The starting design is a 76-residue minibinder that lays its second and third helices against a Bacillota 8-oxo-dGTP diphosphatase. All structures here are computer models, and all binding effects are predicted from them rather than measured.

Target sequence: MEKWDVYDKNRKFLHRTHERGVPIKDGDYHIVAHAWIRNNQKQLLLTKRHPNKPFGDLWEYPGGSIMIGESSLQGVLREIKEEIGVNLDPNNATLLKTERRDQYHDFNDIWLFDQEVDLSETSLQPEEVMDIKWVSKDELNEMEEENLLVPLVYIKELFD

Starting binder sequence: DPVADRLRAMNSAEAFDYLVEEQGSTHKQWRAAEANGDPQAEVDRLDRRYKAFLRAIKAQLLGRTPAELAEMWLRQ

Backbone model:
């Protein structure tokens, strides 16, 4: 049973845990982290959610919830390994931004990895990820206009 | 309009949960309609409704209030 460390609205650790699937009480937050993986062509890696998941069939930056005892970086590395079978190098990691998302009851850590990934060598977790692709800025904009993305705020300056 | 009426009666947390649930339900209905070979008009109706919920969720993330979301819903 998955449990998360709990933080207040200022990201101060409250020294208690929350169980996945139980409604999160107002004023409580957990941490999620996403990996924004960039190749030499300034494309970013997206994954497509399994149809049975929340926001099924939509594309997103991969990531997930940080478990008890993990740092944000440890958690995002674990999530990427689990979801697409990729070993991201922590030496390539940059924490770009942390945002508090009151609607999701979380803090979202956005990690940038400048790392080549050969998509033919990925191993997609079949119950979680349906597809994977590199996108340019124009492709991301088109996907957003077509309602193909999980509703998130996307940092388009990364395509600079 | 039942969606607009509900949104006007909700605070932001309630509205977000409602929109996410309605989006998920509509997506499941759309998948079932496709799998069952339902009339194209019904498939298209569900697709439009699904996308309208997605747009409302995004607008709320960008700062729109439930009342503003209700107005947006009526214009779609």
């Amino acid at each position: 049973m998955e449990k998360w460390d709990v933080y207040d609205k200022n990201r101060k650790f409250l020294h208690r845990t929350h169980e996945r699937g139980v409604p999160i009480k107002d004023g409580d937050y957990h941490i999620v982290a996403h990996a924004w993986i960039r190749n030499n062509q300034k494309q970013l890696l997206l994954t497509k959610r399994h149809p049975n998941k929340p926001f099924g069939d939509l594309w997103e930056y991969p990531g997930g919830s940080i478990m008890i005892g993990e740092s944000s970086l440890q958690g995002v590395l674990r999530e990427i390994k689990e979801e697409i079978g990729v070993n991201l190098d922590p030496n390539n990691a940059t924490l770009l931004k942390t945002e508090r998302r009151d609607q999701y009851h979380d803090f979202n850590d956005i990690w940038l990895f400048d790392q080549e990934v050969d998509l033919s060598e990925t191993s997609l977790q079949p119950e979680e990820v349906m597809d994977i692709k590199w996108v340019s800025k124009d492709e991301l904009n088109e996907m957003e206009e077509e309602n193909l993305l999980v509703p998130l705020v996307y940092i388009k300056e990364l395509f600079d | 309009d039942p969606v607009a009426d509900r949104l006007r009666a909700m605070n932001s947390a309630e509205a977000f949960d409602y929109l996410v649930e309605e989006q998920g339900s509509t997506h499941k209905q759309w998948r079932a309609a496709e799998a069952n070979g339902d009339p194209q008009a019904e498939v298209d109706r569900l697709d439009r409704r699904y996308k309208a919920f997605l747009r409302a969720i995004k607008a709320q993330l960008l700062g729109r209030t439930p009342a503003e979301l209700a107005e947006m819903w009526l214009r779609q």

From binder helix 2, F16 rests on target Q103 and Y104, while V20 and Q23 cover target F55. Binder H27 and R31 both meet target P51, with H27 hydrogen-bonding to the target's G56 backbone and D57, and R31 to its N52. From helix 3, binder L54, I57, K58 and L61 gather around target P151, and K51 lies against target N147. This design is the current lead, and edits are dropped unless said to be kept.

Flag on F16R/L61Q: a large predicted affinity loss. Binder F16 and L61 both sit against target Q103 and Y104 in the current lead, but the variant cannot be placed reliably on the target. Making this nonpolar pair polar may undo a shared patch, though the two effects cannot be separated.

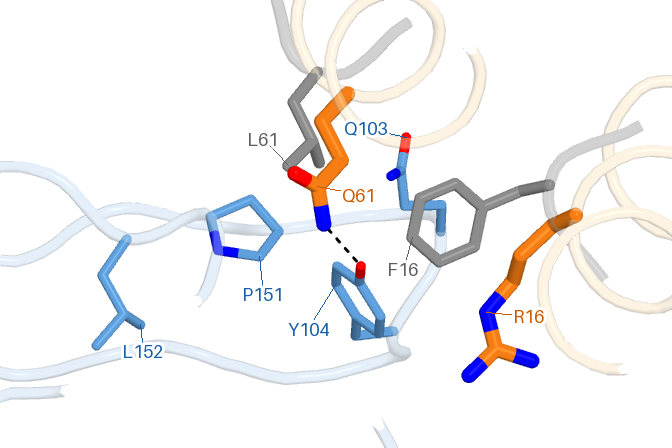
F16R and L61Q near target Q103, Y104, P151 and L152, with old side chains gray, new ones orange and target residues blue. Dashes in these pictures mark polar contacts in a single prediction; the text follows the consensus of the predictions, so the two can differ.

Next comes R31E/Y50D, and predicted binding worsens. Binder E31 gives up the arginine's contacts with target P51 and N52 and puts a negative charge near target D57, which probably repels it. Binder D50 loses the tyrosine's light touch on target G56 and L58, and packing by binder Q23 and H27 also recedes.

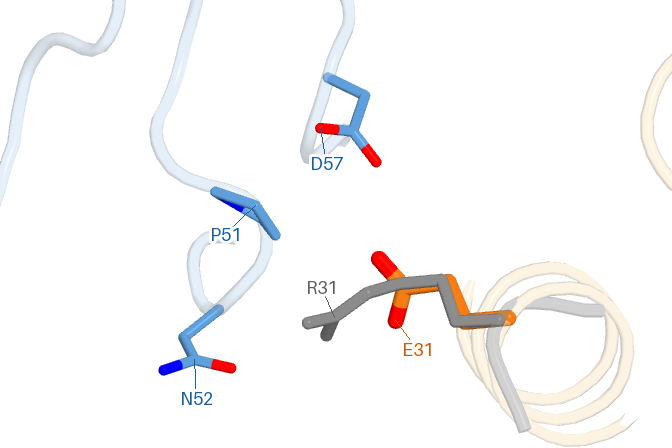
R31E beside target P51, N52 and D57.

Relative to the current lead, L61K greatly weakens the modelled association. The leucine spans target Q103, Y104 and P151, whereas the lysine lies against target L152 instead, and binder K51 leaves target N147. A flexible, charged side chain seems a poor substitute for that nonpolar bridge.

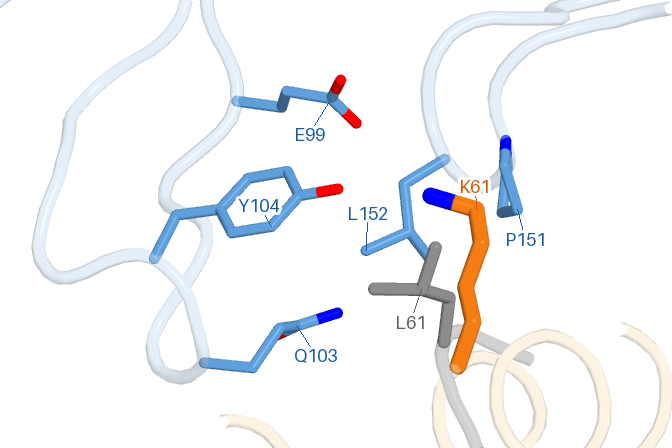
L61K among target E99, Q103, Y104, P151 and L152.

If R31L/L61M is built into this binder, the target is expected to find it a much looser partner. Binder L31 loses the hydrogen bond to target N52 and only grazes P51 and D57. Binder M61 keeps target P151 but loses Q103 and Y104. New contacts with target N147 apparently do not compensate, and either edit could be responsible.

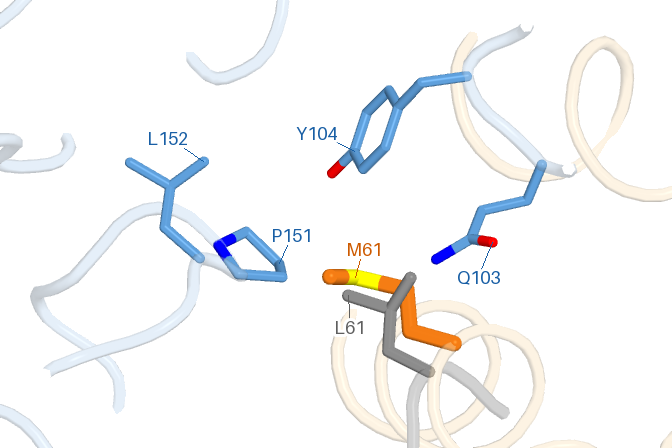
L61M with target Q103, Y104, P151 and L152.

Here's the takeaway for F16I/Q23V: computed binding deteriorates. Binder I16 still meets target Q103 and Y104, and binder V23 still meets target F55, so the contacts do not explain the loss. The smaller, beta-branched side chains may fit those surfaces less closely.

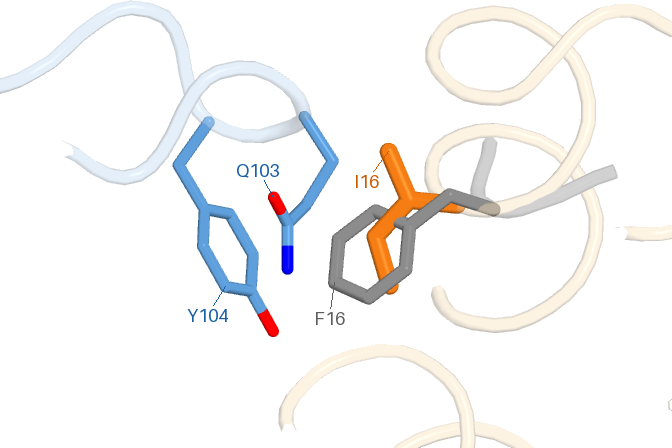
F16I beside target Q103 and Y104.

For the L54I variant, the interface is predicted to bind worse. The isoleucine retains target F55 and L58 but loses P151, and binder V20 comes off target F55. Although binder Y50 and K58 gain hydrogen bonds, leucine's shape seems better suited to joining these nonpolar target surfaces.

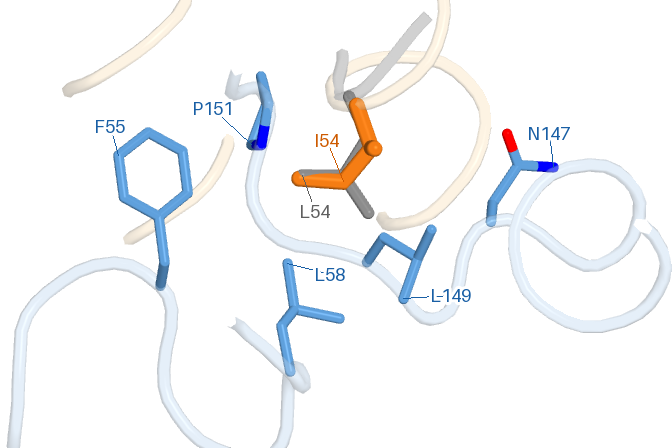
L54I among target F55, L58, N147, L149 and P151.

Flag on N11T/Q60S: little or no change in predicted affinity. Binder position 11 lies in a loop and has no lasting hold on the target with either residue. In helix 3, Q60 only brushes target Q103, while S60 forms a backbone hydrogen bond to it without evident benefit. The edits are not kept.

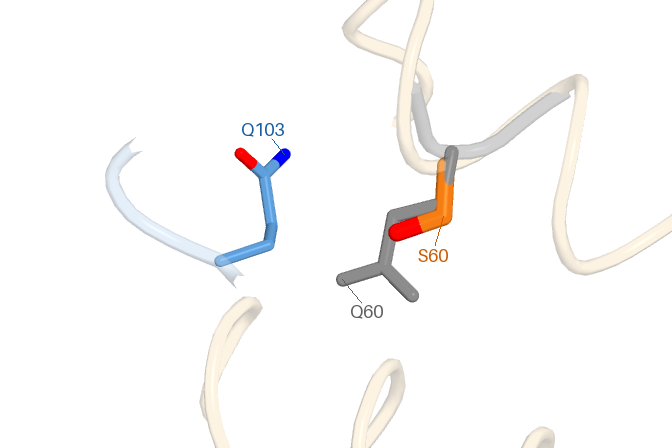
Q60S next to target Q103.

With K58Q/Q60H, predicted binding improves. Binder Q58 stays on target P151 and adds a hydrogen bond to the target's L152 backbone. Binder H60 turns a glancing contact with target Q103 into packing and hydrogen bonding through both backbone and side chain. Either set of polar contacts could supply the gain, and both edits enter the current lead.

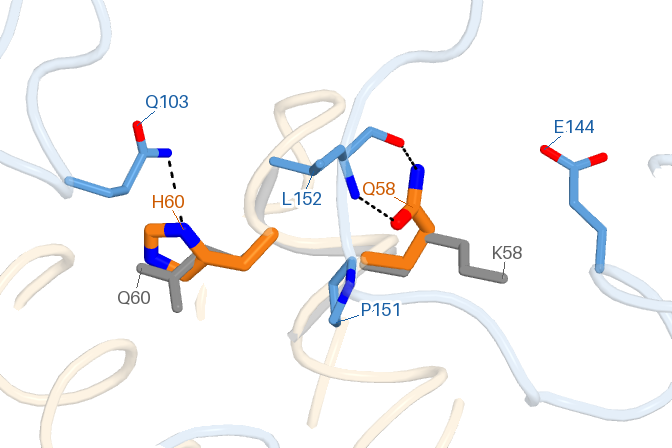
K58Q and Q60H with target Q103, E144, P151 and L152.

Relative to the current lead, M10S/W30L strengthens the modelled association. Binder position 10, in a loop, engages the target neither before nor after, and L30 in helix 2 drops the tryptophan's faint contact with target D57. The contacts offer no explanation for the gain. Both edits are carried forward.

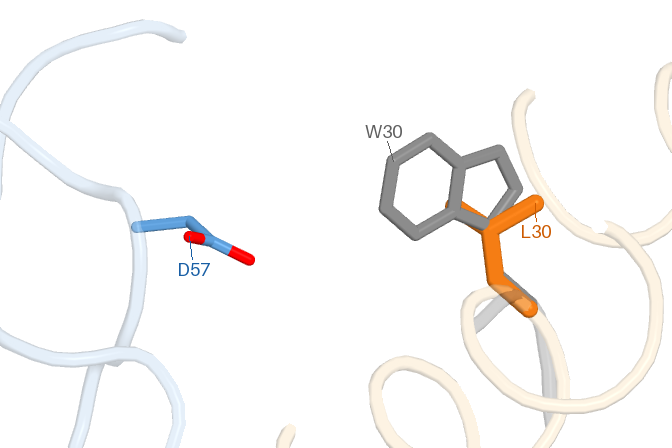
W30L near target D57.

If H27S/H60N is introduced, the target is expected to find the binder a far looser partner. Binder S27 loses the histidine's packing on target P51 and G56 and its hydrogen bonds to G56 and D57, probably because serine is too short. Binder N60 keeps hydrogen-bonding to target Q103 but no longer lies against it, so both edits may contribute.

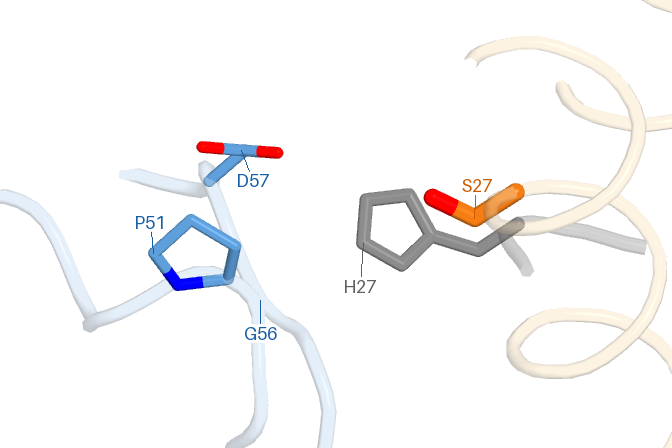
H27S beside target P51, G56 and D57.

The takeaway for F16L/H27N: computed binding deteriorates sharply. Binder L16 still reaches target Q103 and Y104, but N27 keeps only the hydrogen bond to target D57. The binder shifts, and its Q23, R31 and H60 also lose contacts. Together with the serine variant, this suggests that the histidine ring helps seat helix 2, although neither variant isolates it.

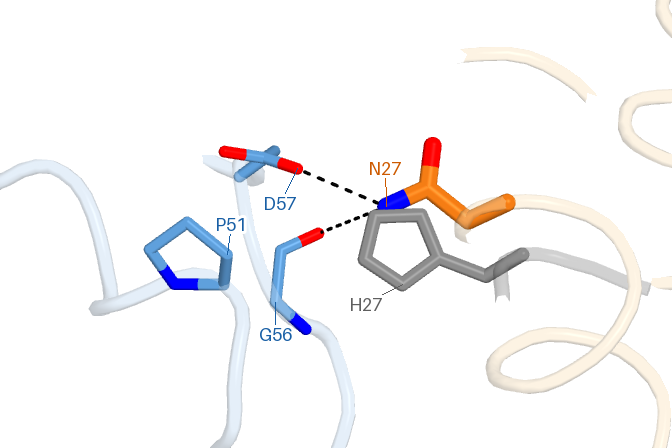
H27N beside target P51, G56 and D57.

For the L54V/I57Y variant, the modelled interface binds much worse. Both binder positions keep their target partners, and Y57 adds a hydrogen bond to target Y104. Other contacts form around target F55 and P51, but binder F16 leaves target Y104 and binder H60 loses its hydrogen bonds to target Q103. The bulkier tyrosine may crowd that patch, or the valine may underfill its own site.

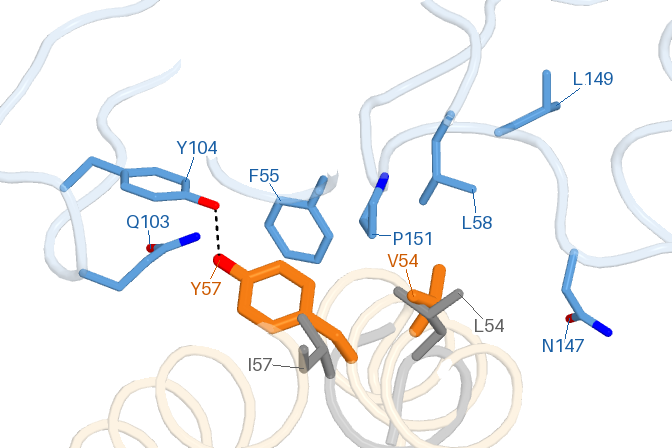
L54V and I57Y among target F55, L58, Q103, Y104 and P151.

Flag on Y50W: a predicted affinity gain. Where the tyrosine in binder helix 3 only skims target G56 and L58, the tryptophan settles against L58, and binder R55 now reaches target N147. The larger ring plausibly closes a gap over a nonpolar side chain. Y50W joins the current lead.

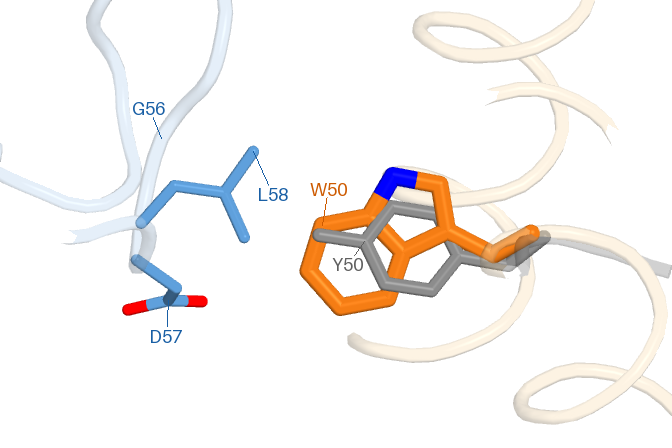
Y50W with target G56, D57 and L58.

The next variant is Q23R/L54V, and predicted binding worsens greatly. In the current lead, binder Q23 and L54 both touch target F55, with L54 also reaching target L58 and P151. The variant yields no dependable arrangement from which to read new contacts. Adding charge and removing bulk around the same aromatic ring may be the cause.

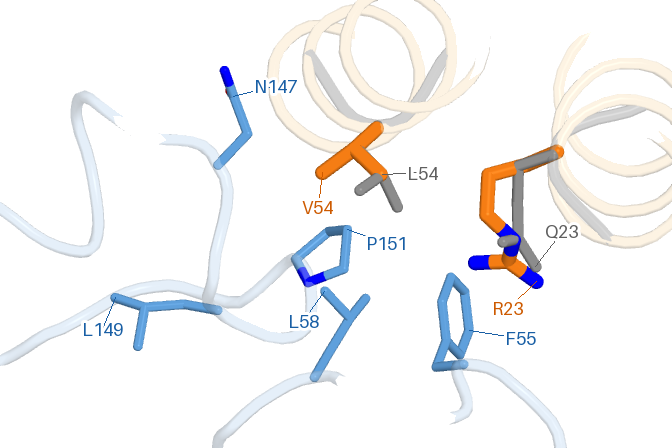
Q23R and L54V, laid onto the earlier design's pose, with target F55, L58, N147, L149 and P151.

Relative to the current lead, K51F/H60N weakens the computed association by a wide margin. Binder F51 lies against target N147 as the lysine does, while binder N60 loses the histidine's hydrogen bonds to target Q103 and hardly meets it. That loss could matter, as could placing a nonpolar ring beside a polar target residue.

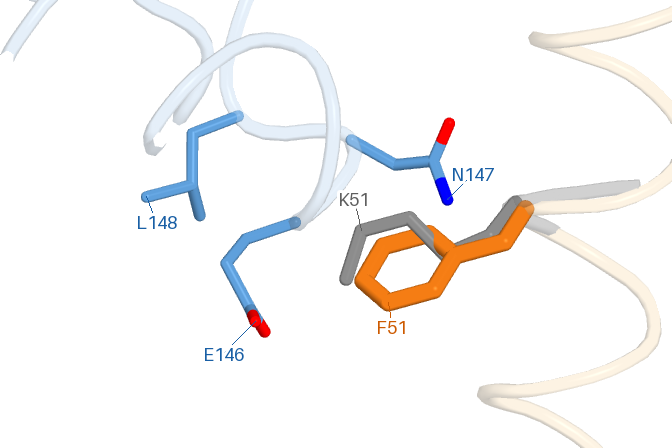
K51F near target E146, N147 and L148.

If Q58K is introduced, the target is expected to hold the binder about as tightly as before. The restored lysine trades the glutamine's contacts with target P151 and the L152 backbone for packing and a salt bridge with target E144, and binder L61 picks up target V153. The even trade suggests that Q60H supplies most of the gain from K58Q/Q60H. The current lead keeps Q58.

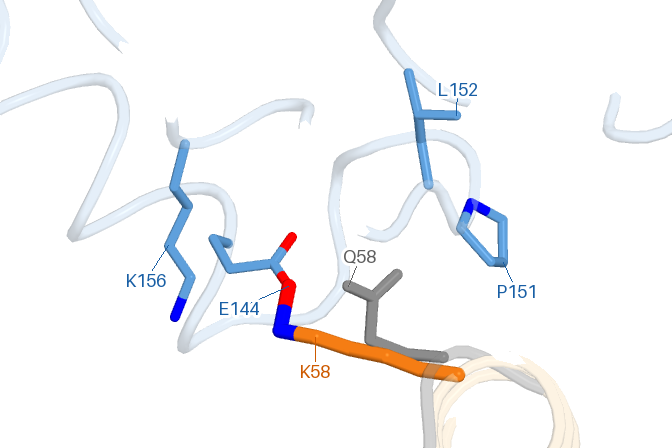
Q58K with target E144, P151, L152 and K156.

Here's the takeaway for K51Y: predicted binding deteriorates sharply. The tyrosine still touches target N147, but binder R55 leaves that residue and binder H27 loses its packing against target D57. Both aromatic replacements appear in poor variants, suggesting that this site prefers lysine's flexibility or charge.

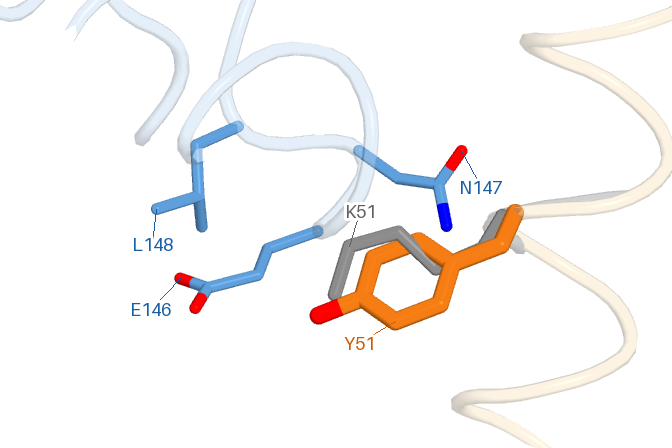
K51Y near target E146, N147 and L148.

For the Q23L/Q58K variant, the modelled interface binds far worse. Binder L23 stays on target F55, and binder K58 keeps target P151 while hydrogen-bonding to the E144 backbone and N147 instead of L152. Binder R31 gains a salt bridge with target D57 but loses its hydrogen bond to target N52, binder H27 loses its bond to target G56, and binder L54 comes off target F55. Since Q58K alone changes little, Q23L, alone or in combination, is the likelier cause.

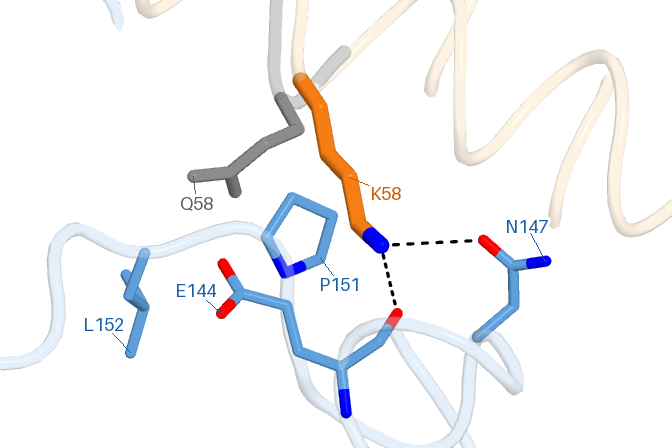
Q58K with target E144, N147, P151 and L152.

The best design overall carries M10S/W30L/Y50W/K58Q/Q60H. It is predicted to bind far better than the starting design, and its interface is modelled with confidence.

Final binder sequence: DPVADRLRASNSAEAFDYLVEEQGSTHKQLRAAEANGDPQAEVDRLDRRWKAFLRAIQAHLLGRTPAELAEMWLRQ

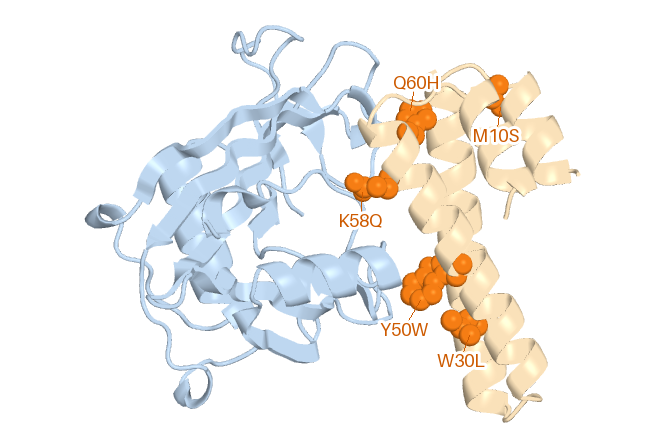
The final complex, with the target pale blue, the binder pale orange and the side chains that differ from the start as orange spheres.

The predictions favor a closely fitted nonpolar center: binder L54 and I57 across target F55 and P151, binder V20 on target F55, binder F16 and L61 on target Q103 and Y104, and the large ring of binder W50 on target L58. Around it, they favor polar side chains that both pack and hydrogen-bond, namely binder H27 at target P51, G56 and D57, binder R31 at target P51 and N52, and binder H60 at target Q103. Binder position 23 does best with glutamine and position 51 with lysine, while position 58 accepts either.

They disfavor charge or polarity at binder positions 16 and 61, beta-branching at 54, an aromatic ring at 51, a shorter side chain at 27 and an acid near target D57. Many of these preferences are inferred from paired edits, and the firmest are those tested singly, at binder positions 50, 51, 54, 58 and 61. Even swaps between nonpolar residues in the center accompany weaker predicted binding, so shape appears to matter here alongside hydrophobicity.